# An antibody against a charged face of 3-hydroxyacyl-CoA dehydrogenase

The target, 3-hydroxyacyl-CoA dehydrogenase from Curtobacterium, poses a problem of mixed chemistry. Its site combines arginine-rich strands, helices carrying both charges, and a patch of nonpolar side chains. An antibody Fv must offer a complement to each while paying the cost of stripping water from charged groups.

Target sequence: MAEQARRVGDVAGRVEPPRLTVVPPPNDVEETARALGLCVAEILTGAREVDSIARWITDEVHRHLQQRAAIASRSRQLGGRSRARALLRVGSVIVCRPADGVAEATVIVHTRSHARAVAMRLEERQGRWRATAVGVL

Starting Fv: VH: EVKLEESGGGLVQPGGSMKLSCVASGITFSDYFMSWVRQSPEKGLEWVAEILKKAKSYATHYAASVKGRFTISRDDSKSSVYLQMNNLRPEDTGIYYCTTEKYDENYFKYWGQGTSLTVSS VL: DIVLTQSPASLAVSLGQRATISCRASESANEFGTYTMNWFQQRPGQPPKLLIYAISKLASGVPARFSGSGSGTDFSLNIHPMEEDDTAMYFCQQDGLDSITFGGGTKLEIK

In silico complex, binder last:
């Protein structure tokens, strides 16, 4: 569109009037999703206990992750020493907000050889986001 | 009215033991995570330990400064949380508060008045 | 663990003026889930009381002269105008995935 709005500086120092800007809070849902996605991946490698994120997940998610961690631990025992540390890194994070106080996120977590997707639903209460569903692909 | 009442503090010599108790009323205790937070003039407020609820397998977590020496436990039938403290050191001196956390509430919403512990040789 | 460093340790402010208390977190690389910053007020002889949660939101019953702000590793609590009832210790507290820690505290008093 025709933006020929002249700068305030050219005309008596005019600058386009400041608009009301909503500064996002430092702890927005994308940052929470990124952190939880990494934590979930670490739980499945055995580097992190599920209980360390208990305040950030519902009881159902907690039970689900405990089951997934037990399966992953059994697989590592079959492969020898189960405590090998994986180098994990978050790649991309995709967040949509289908409703106020609700977010759906996908976090891509990389190892040296492959990537894993952590999908989650988050709900906000009292300024804190919690995962209410988690899936690992 | 929510009420948390700590008890069991006192004077103890280094290397000694003490057990703190906190009784809650006015809440559905079994729905809450419970924590101990202590306060001293030198270090201010310091989170000490937490115990989760039954659905989280009563999992416990400890500050590094107390791990291996302190044990948090709870009895939901008595609406009570406990802190067993062994091998006490002078730096454990302070006021010990019990406090709460629940899914749909702010962290540390309810506090007791505290119970005083002095570890002095 | 994340160390929270408050400054100043002690502050005297005249009635009606602005008090500003700073809280700096030791690590930004471990910010996953650690951006929840809270502030507690503790009057003499009382337990701590929640003042600000989620960086900038007022707890129930807290007057609007209190405000919180910040991002990254730097956070602040503002009190304007300063009133006599505001004489207290103030603590920042971070609520992250890996830890719960408090700042060292700031004593605020009337000048």
């Amino acid at each position: 569109m025709a933006e020929q709005a002249r700068r305030v500086g050219d005309v008596a120092g005019r600058v386009e009037p400041p608009r009301l800007t909503v500064v996002p809070p430092p702890n927005d849902v994308e940052e929470t999703a990124r952190a939880l996605g990494l934590c979930v991946a670490e739980i499945l490698t055995g580097a992190r206990e599920v209980d360390s994120i208990a305040r950030w997940i519902t009881d159902e998610v907690h039970r689900h992750l405990q089951q997934r961690a037990a399966i992953a631990s059994r697989s590592r025992q079959l492969g020898g020493r189960s405590r090998a540390r994986a180098l994990l890194r978050v790649g991309s994070v995709i967040v949509c907000r289908p409703a106020d106080g609700v977010a759906e996120a996908t976090v891509i977590v990389h190892t040296r050889s492959h990537a894993r997707a952590v999908a989650m639903r988050l709900e906000e209460r009292q300024g804190r986001w919690r995962a209410t569903a988690v899936g690992v692909l | 009215e929510v009420k948390l009442e700590e008890s069991g503090g006192g004077l103890v010599q280094p290397g000694g033991s003490m057990k703190l108790s906190c009784v809650a009323s006015g809440i559905t205790f079994s729905d809450y995570f419970m924590s101990w937070v202590r306060q001293s003039p030198e270090k201010g407020l310091e989170w000490v330990a937490e115990i989760l609820k039954k659905a989280k397998s009563y999992a416990t977590h400890y500050a590094a400064s107390v791990k291996g020496r302190f044990t948090i436990s709870r009895d939901d039938s008595k609406s009570s949380v406990y802190l067993q403290m062994n091998n006490l050191r002078p730096e454990d001196t302070g006021i010990y508060y019990c406090t709460t956390e629940k899914y749909d509430e702010n962290y540390f919403k309810y506090w007791g008045q505290g119970t005083s512990l002095t570890v002095s040789s | 663990d994340i160390v929270l460093t408050q400054s100043p340790a002690s502050l005297a402010v005249s009635l009606g003026q602005r008090a500003t208390i700073s809280c700096r977190a030791s690590e930004s690389a471990n910010e996953f889930g650690t951006y929840t910053m809270n502030w507690f007020q503790q009057r003499p002889g009382q337990p701590p009381k929640l003042l600000i949660y989620a960086i900038s939101k007022l707890a129930s019953g807290v007057p609007a002269r209190f405000s919180g702000s910040g991002s990254g590793t730097d956070f602040s609590l503002n009190i304007h105008p300063m009133e006599e009832d505001d004489t207290a210790m103030y603590f920042c507290q971070q609520d992250g995935l890996d830890s719960i820690t408090f700042g060292g505290g700031t004593k605020l008093e009337i000048k």

All structures and outcomes here come from calculation, with no experiment behind them. Antibody residues carry H: or L: and are numbered sequentially along each chain; target residues have no prefix. Each mutant is compared with the parent, the best design up to that point.

## The helical face and its flanks

The first mutant pairs H:S57N in CDR-H2 with L:L97D in CDR-L3, and the result is a predicted loss. H:N57 hydrogen-bonds to D51 and Q66, whereas the serine only grazes Q66. L:L97, however, lies against A35, L36, I53 and W56, and the aspartate finds no lasting partner as the pose shifts. A charge facing this nonpolar patch is the likelier liability.

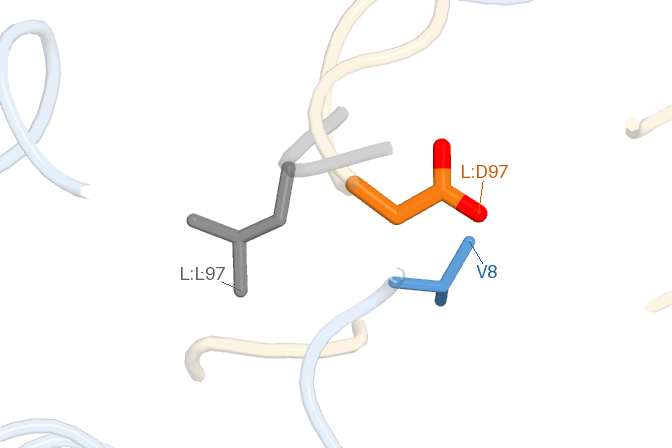
L:L97D near target V8, with the old binder overlaid on the new pose; the old side chain is gray, the new one orange and the target blue. Throughout, dashed lines are the polar contacts of just the one model drawn; some don't hold up in repeat predictions, and the text doesn't count them.

H:Y103F in CDR-H3, together with L:L97T, leaves predicted affinity about level. The phenylalanine keeps the tyrosine's packing on R125 and R130 and adds T58. The shorter, more polar threonine gives up the leucine's contacts, and the pose again moves. A benefit and a cost may be cancelling.

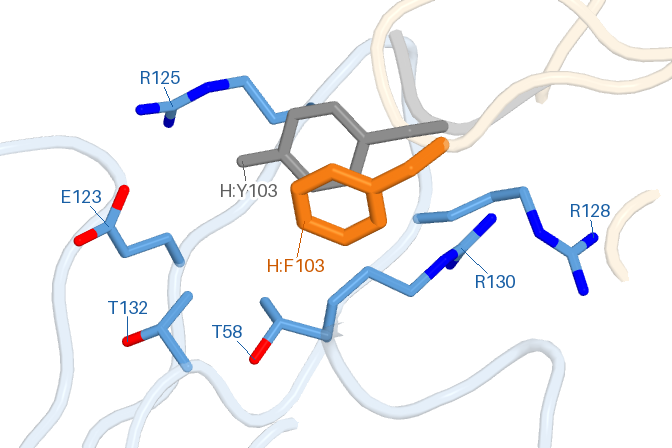
H:Y103F among target T58, R125, R128 and R130.

The calculation disfavors H:L52N with L:G96A. In the parent, H:L52 of CDR-H2 brushes D51 and A54, while the backbone of L:G96 in CDR-L3 hydrogen-bonds to R55. The mutant cannot be placed reliably, so its contacts offer no explanation. Glycine may permit a loop shape that alanine resists, but either swap could be responsible.

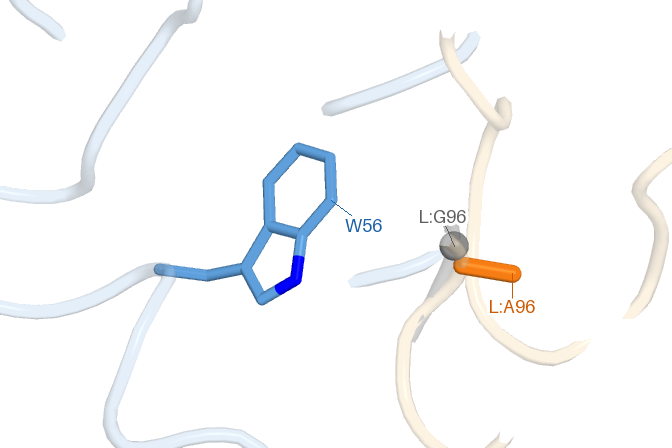
L:G96A beside target W56, with the mutant overlaid on the earlier pose.

H:S57N returns alongside L:T34I in CDR-L1, giving a predicted gain. The asparagine bonds to Q66. L:T34 has no consistent contact, but isoleucine settles against E31, T32, A35 and W56, and L:L97 now reaches C39. Trading a hydroxyl for hydrocarbon plausibly helps cover the nonpolar patch, though the credit cannot be divided here. This mutant becomes the parent.

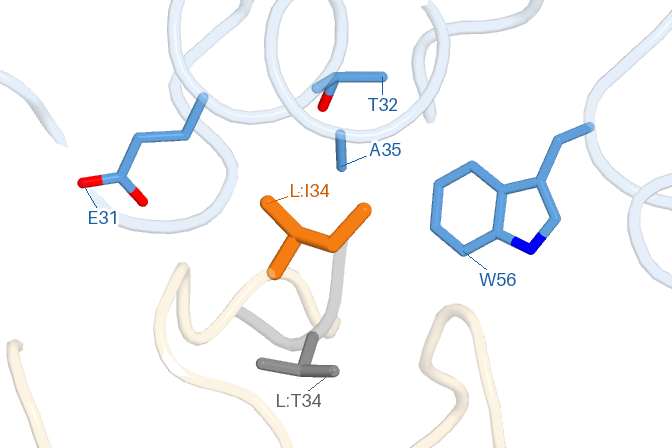
L:T34I with target E31, T32, A35 and W56.

Combining H:A55K in CDR-H2 with L:L97Y is expected to reduce affinity. The lysine rests on D59 as the alanine does, without forming a salt bridge. The tyrosine keeps W56 but exchanges C39 and I53 for L36, and a hydrogen bond from L:T36 to N27 disappears. The flat ring may fit this pocket less well than leucine.

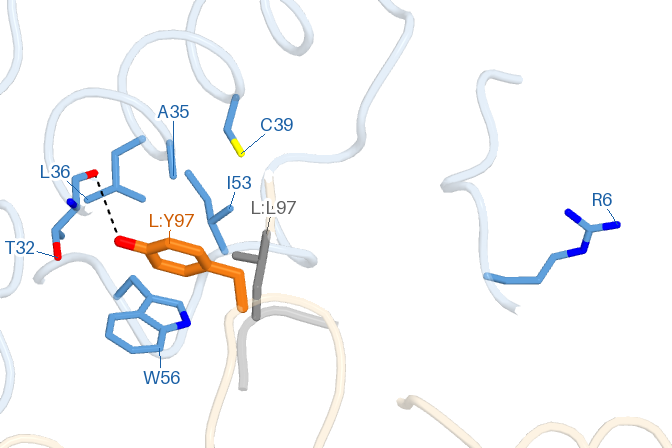
L:L97Y among target A35, L36, C39, I53 and W56.

## The arginine-rich strands and the rim near R48

On its own, H:Y103F is favored by the calculation. The ring retains its packing and backbone hydrogen bond with R130, while its contact with R125 gives way to one with T58. The tyrosine hydroxyl has no evident partner, so removing it may spare a desolvation cost. The result also suggests that L:L97T masked a benefit earlier, albeit in a different parent. H:F103 is carried forward.

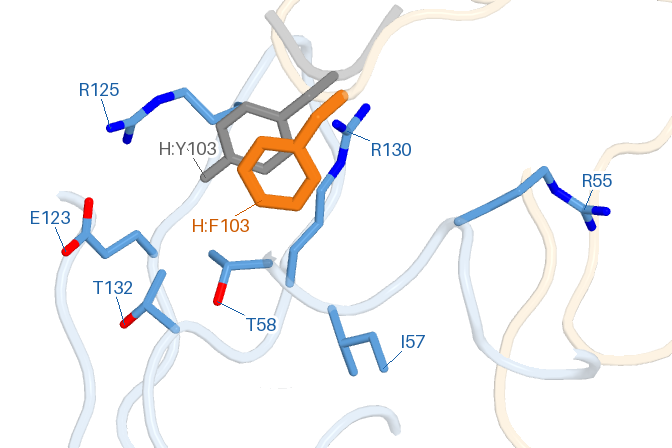
H:Y103F with target T58, E123, R125 and R130.

Reverting CDR-L1 with L:I34T while adding L:D98L in CDR-L3 makes little predicted difference. Threonine still meets E31, T32 and W56 here, losing only A35. The leucine scarcely reaches R48, with which the aspartate forms a salt bridge. At N27, a backbone bond from L:Y35 replaces the bond from L:T36. The R48 bridge seems dispensable in this setting, and the parent stays.

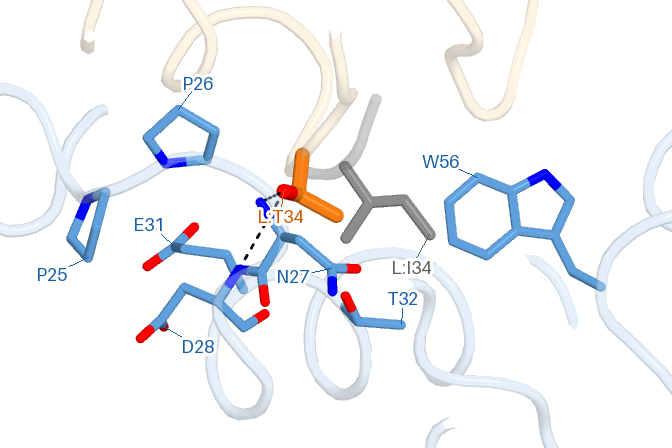
L:I34T near target N27, E31, T32 and W56, with the old binder overlaid on the new pose.

Enlarging the CDR-H3 ring with H:F103W is essentially neutral in the calculation. Tryptophan packs on R125 and R130 but leaves T58, and its backbone bonds to R128 instead of R130. These long arginine side chains appear to accept either ring, with no reward for extra size. Phenylalanine remains.

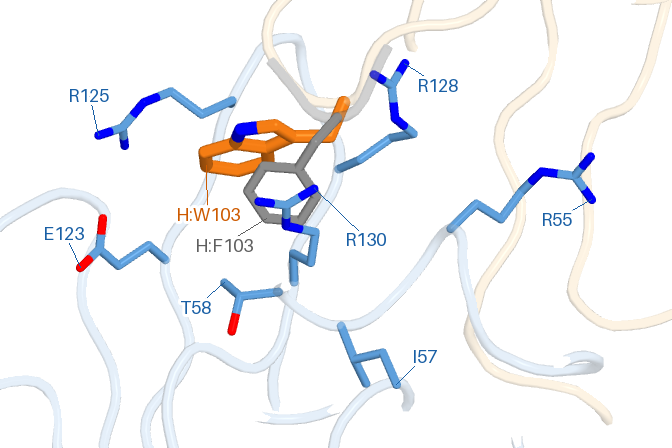
H:F103W beside target T58, R125, R128 and R130.

A predicted loss follows from the adjacent swaps L:L97R and L:D98W. The arginine abandons the leucine's contacts with C39 and W56. The tryptophan gives up the salt bridge and spreads over C39, R48, S52, I53 and W56, while L:I34 loses its hold on W56. The bulky ring may be displacing better-fitting residues, so covering more target need not help.

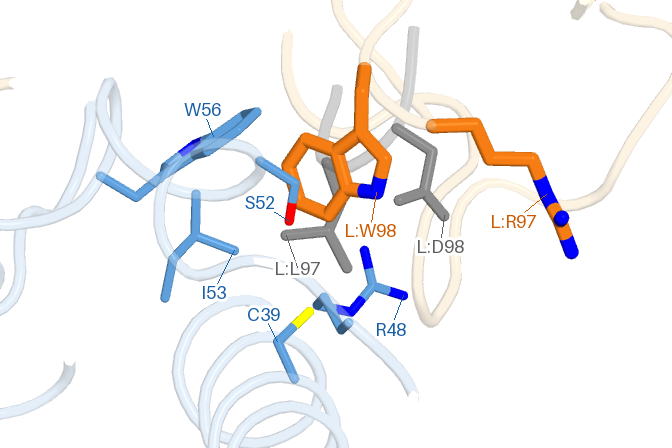
L:L97R and L:D98W with target C39, R48, S52, I53 and W56, the old binder overlaid on the new pose.

## Around R55 and R128

L:T36N in CDR-L1, with L:D95L in CDR-L3, is expected to enhance affinity. L:T36 bonds to N27, whereas the asparagine lies against R128. L:D95 forms salt bridges with R55 and R128, and the leucine simply packs on R55. Meanwhile the backbones of H:F103 and H:E105 gain hydrogen bonds to R128, and H:F103 reaches W129. Perhaps the aspartate is costly to bury, or its removal lets CDR-H3 sit closer to the strand. Neither swap is tested alone, and both enter the parent.

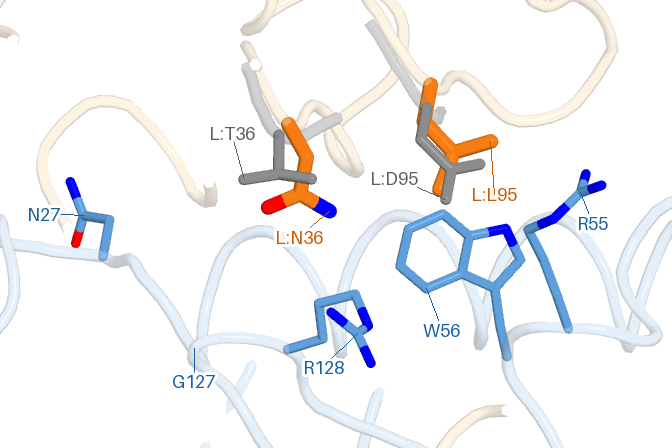
L:D95L and L:T36N with target N27, R55, W56, G127 and R128.

H:A55N with H:D104L in CDR-H3 brings a large predicted loss. In the parent, H:A55 sits against D59, and H:D104 lies at the fringe of R125, Q126 and R130. No dependable pose emerges for the mutant, leaving the cause open. An acid near those arginines may matter more than its light contacts suggest, but the asparagine could also contribute.

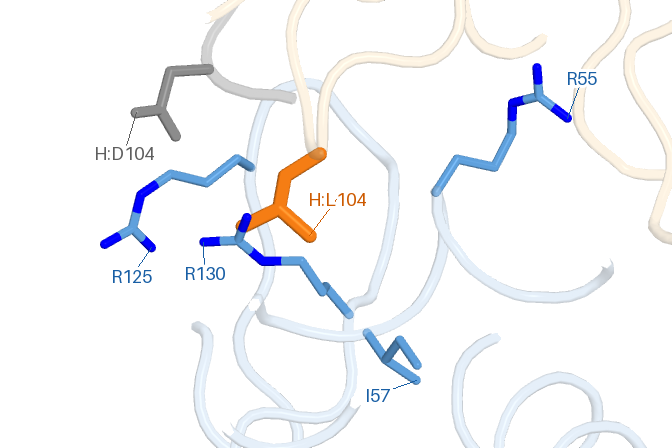
H:D104L near target R55, I57, R125 and R130, with the mutant overlaid on the earlier pose.

## The Q126 turn and the CDR-L1 edge

The calculation favors L:G33E in CDR-L1 combined with the framework swap L:Y53N. The tyrosine packs on and bonds to Q126, while the smaller asparagine bonds to the Q126 backbone and to R128. The glutamate makes no persistent contact, where glycine skims E31, T32 and A35. Its neighbor L:F32, though, gains R34, L38 and V90. Replacing the flexible glycine may reposition the loop so that this ring finds more nonpolar surface. Both swaps are kept.

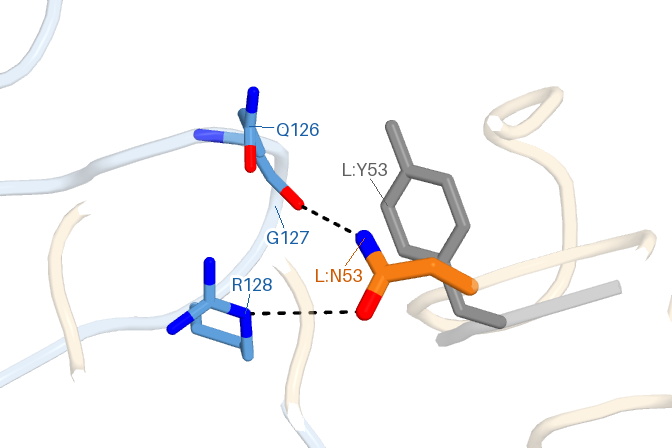
L:Y53N at target Q126, G127 and R128.

Predicted affinity hardly moves with H:A55L and L:N53G. Leucine rests on D59 just as alanine does, and glycine forfeits both of the asparagine's hydrogen bonds. Unless the leucine compensates, those bonds contribute little, which hints that the preceding gain comes from L:G33E or from removing the tyrosine. The parent is unchanged.

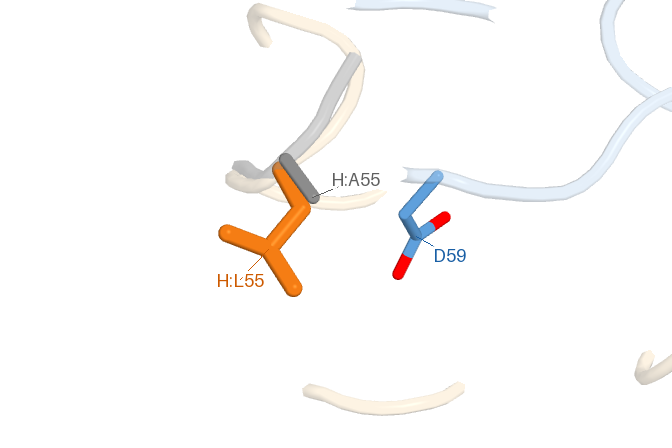
H:A55L against target D59.

L:I34T, this time alone, is disfavored by the calculation. The isoleucine's packing on E31, T32, A35 and W56 vanishes. L:F32 moves off R34 and L38 toward W56, and H:F103 loses its backbone bond to R128. Isoleucine therefore seems to support the surrounding arrangement. Its value may depend on context, since threonine keeps most of those contacts in the earlier, neutral pairing with L:D98L.

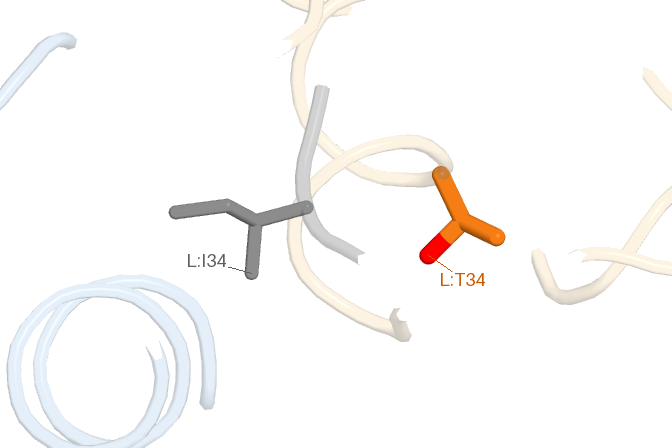
L:I34T with the old binder overlaid on the new pose, and no target residue near enough to draw.

## The interface as a whole

The best design carries H:S57N, H:Y103F, L:G33E, L:T34I, L:T36N, L:Y53N and L:D95L. It shows a large predicted gain over the start, and its interface is modelled with confidence.

Final Fv: VH: EVKLEESGGGLVQPGGSMKLSCVASGITFSDYFMSWVRQSPEKGLEWVAEILKKAKNYATHYAASVKGRFTISRDDSKSSVYLQMNNLRPEDTGIYYCTTEKFDENYFKYWGQGTSLTVSS VL: DIVLTQSPASLAVSLGQRATISCRASESANEFEIYNMNWFQQRPGQPPKLLINAISKLASGVPARFSGSGSGTDFSLNIHPMEEDDTAMYFCQQLGLDSITFGGGTKLEIK

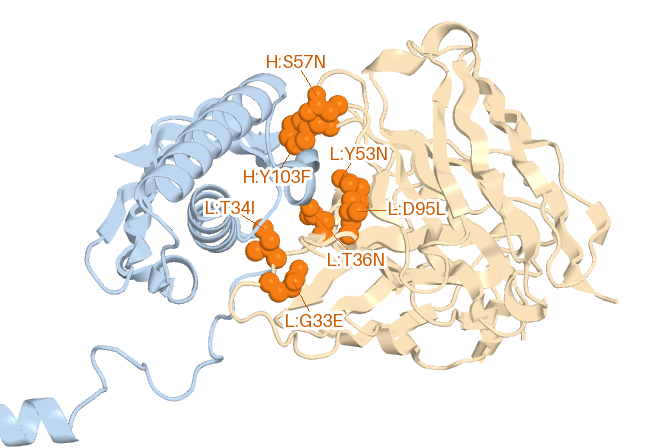
The final complex, with the target pale blue, the binder pale orange and the changed side chains as orange spheres.

The predictions favor nonpolar cover for the helical patch around A35, L38, C39 and W56, supplied by L:F32, L:I34 and L:L97. Against R125, R128 and R130, they favor phenylalanine at H:103 over tyrosine, with tryptophan doing about as well. H:F103 and L:I34 have the firmest support because each is tested by a single swap.

Charge is useful selectively in the final model. H:E50 and H:E101 pair with R55, H:K53 and H:K56 with D59, and H:D104 with R130, although none of these bridges is tested in isolation. Leucine at L:95 beside R55, glutamate at L:33 and asparagines at H:57, L:36 and L:53 all belong to favored pairs. The R48 bridge and the side-chain bonds from L:53 look negotiable.

The calculation argues against charged or aromatic replacements for L:L97 and against threonine at L:34 in the final setting. It also counsels caution with lysine or asparagine at H:55, tryptophan at L:98, and swaps at H:L52, L:G96 or H:D104, each of which appears only in a disfavored pair.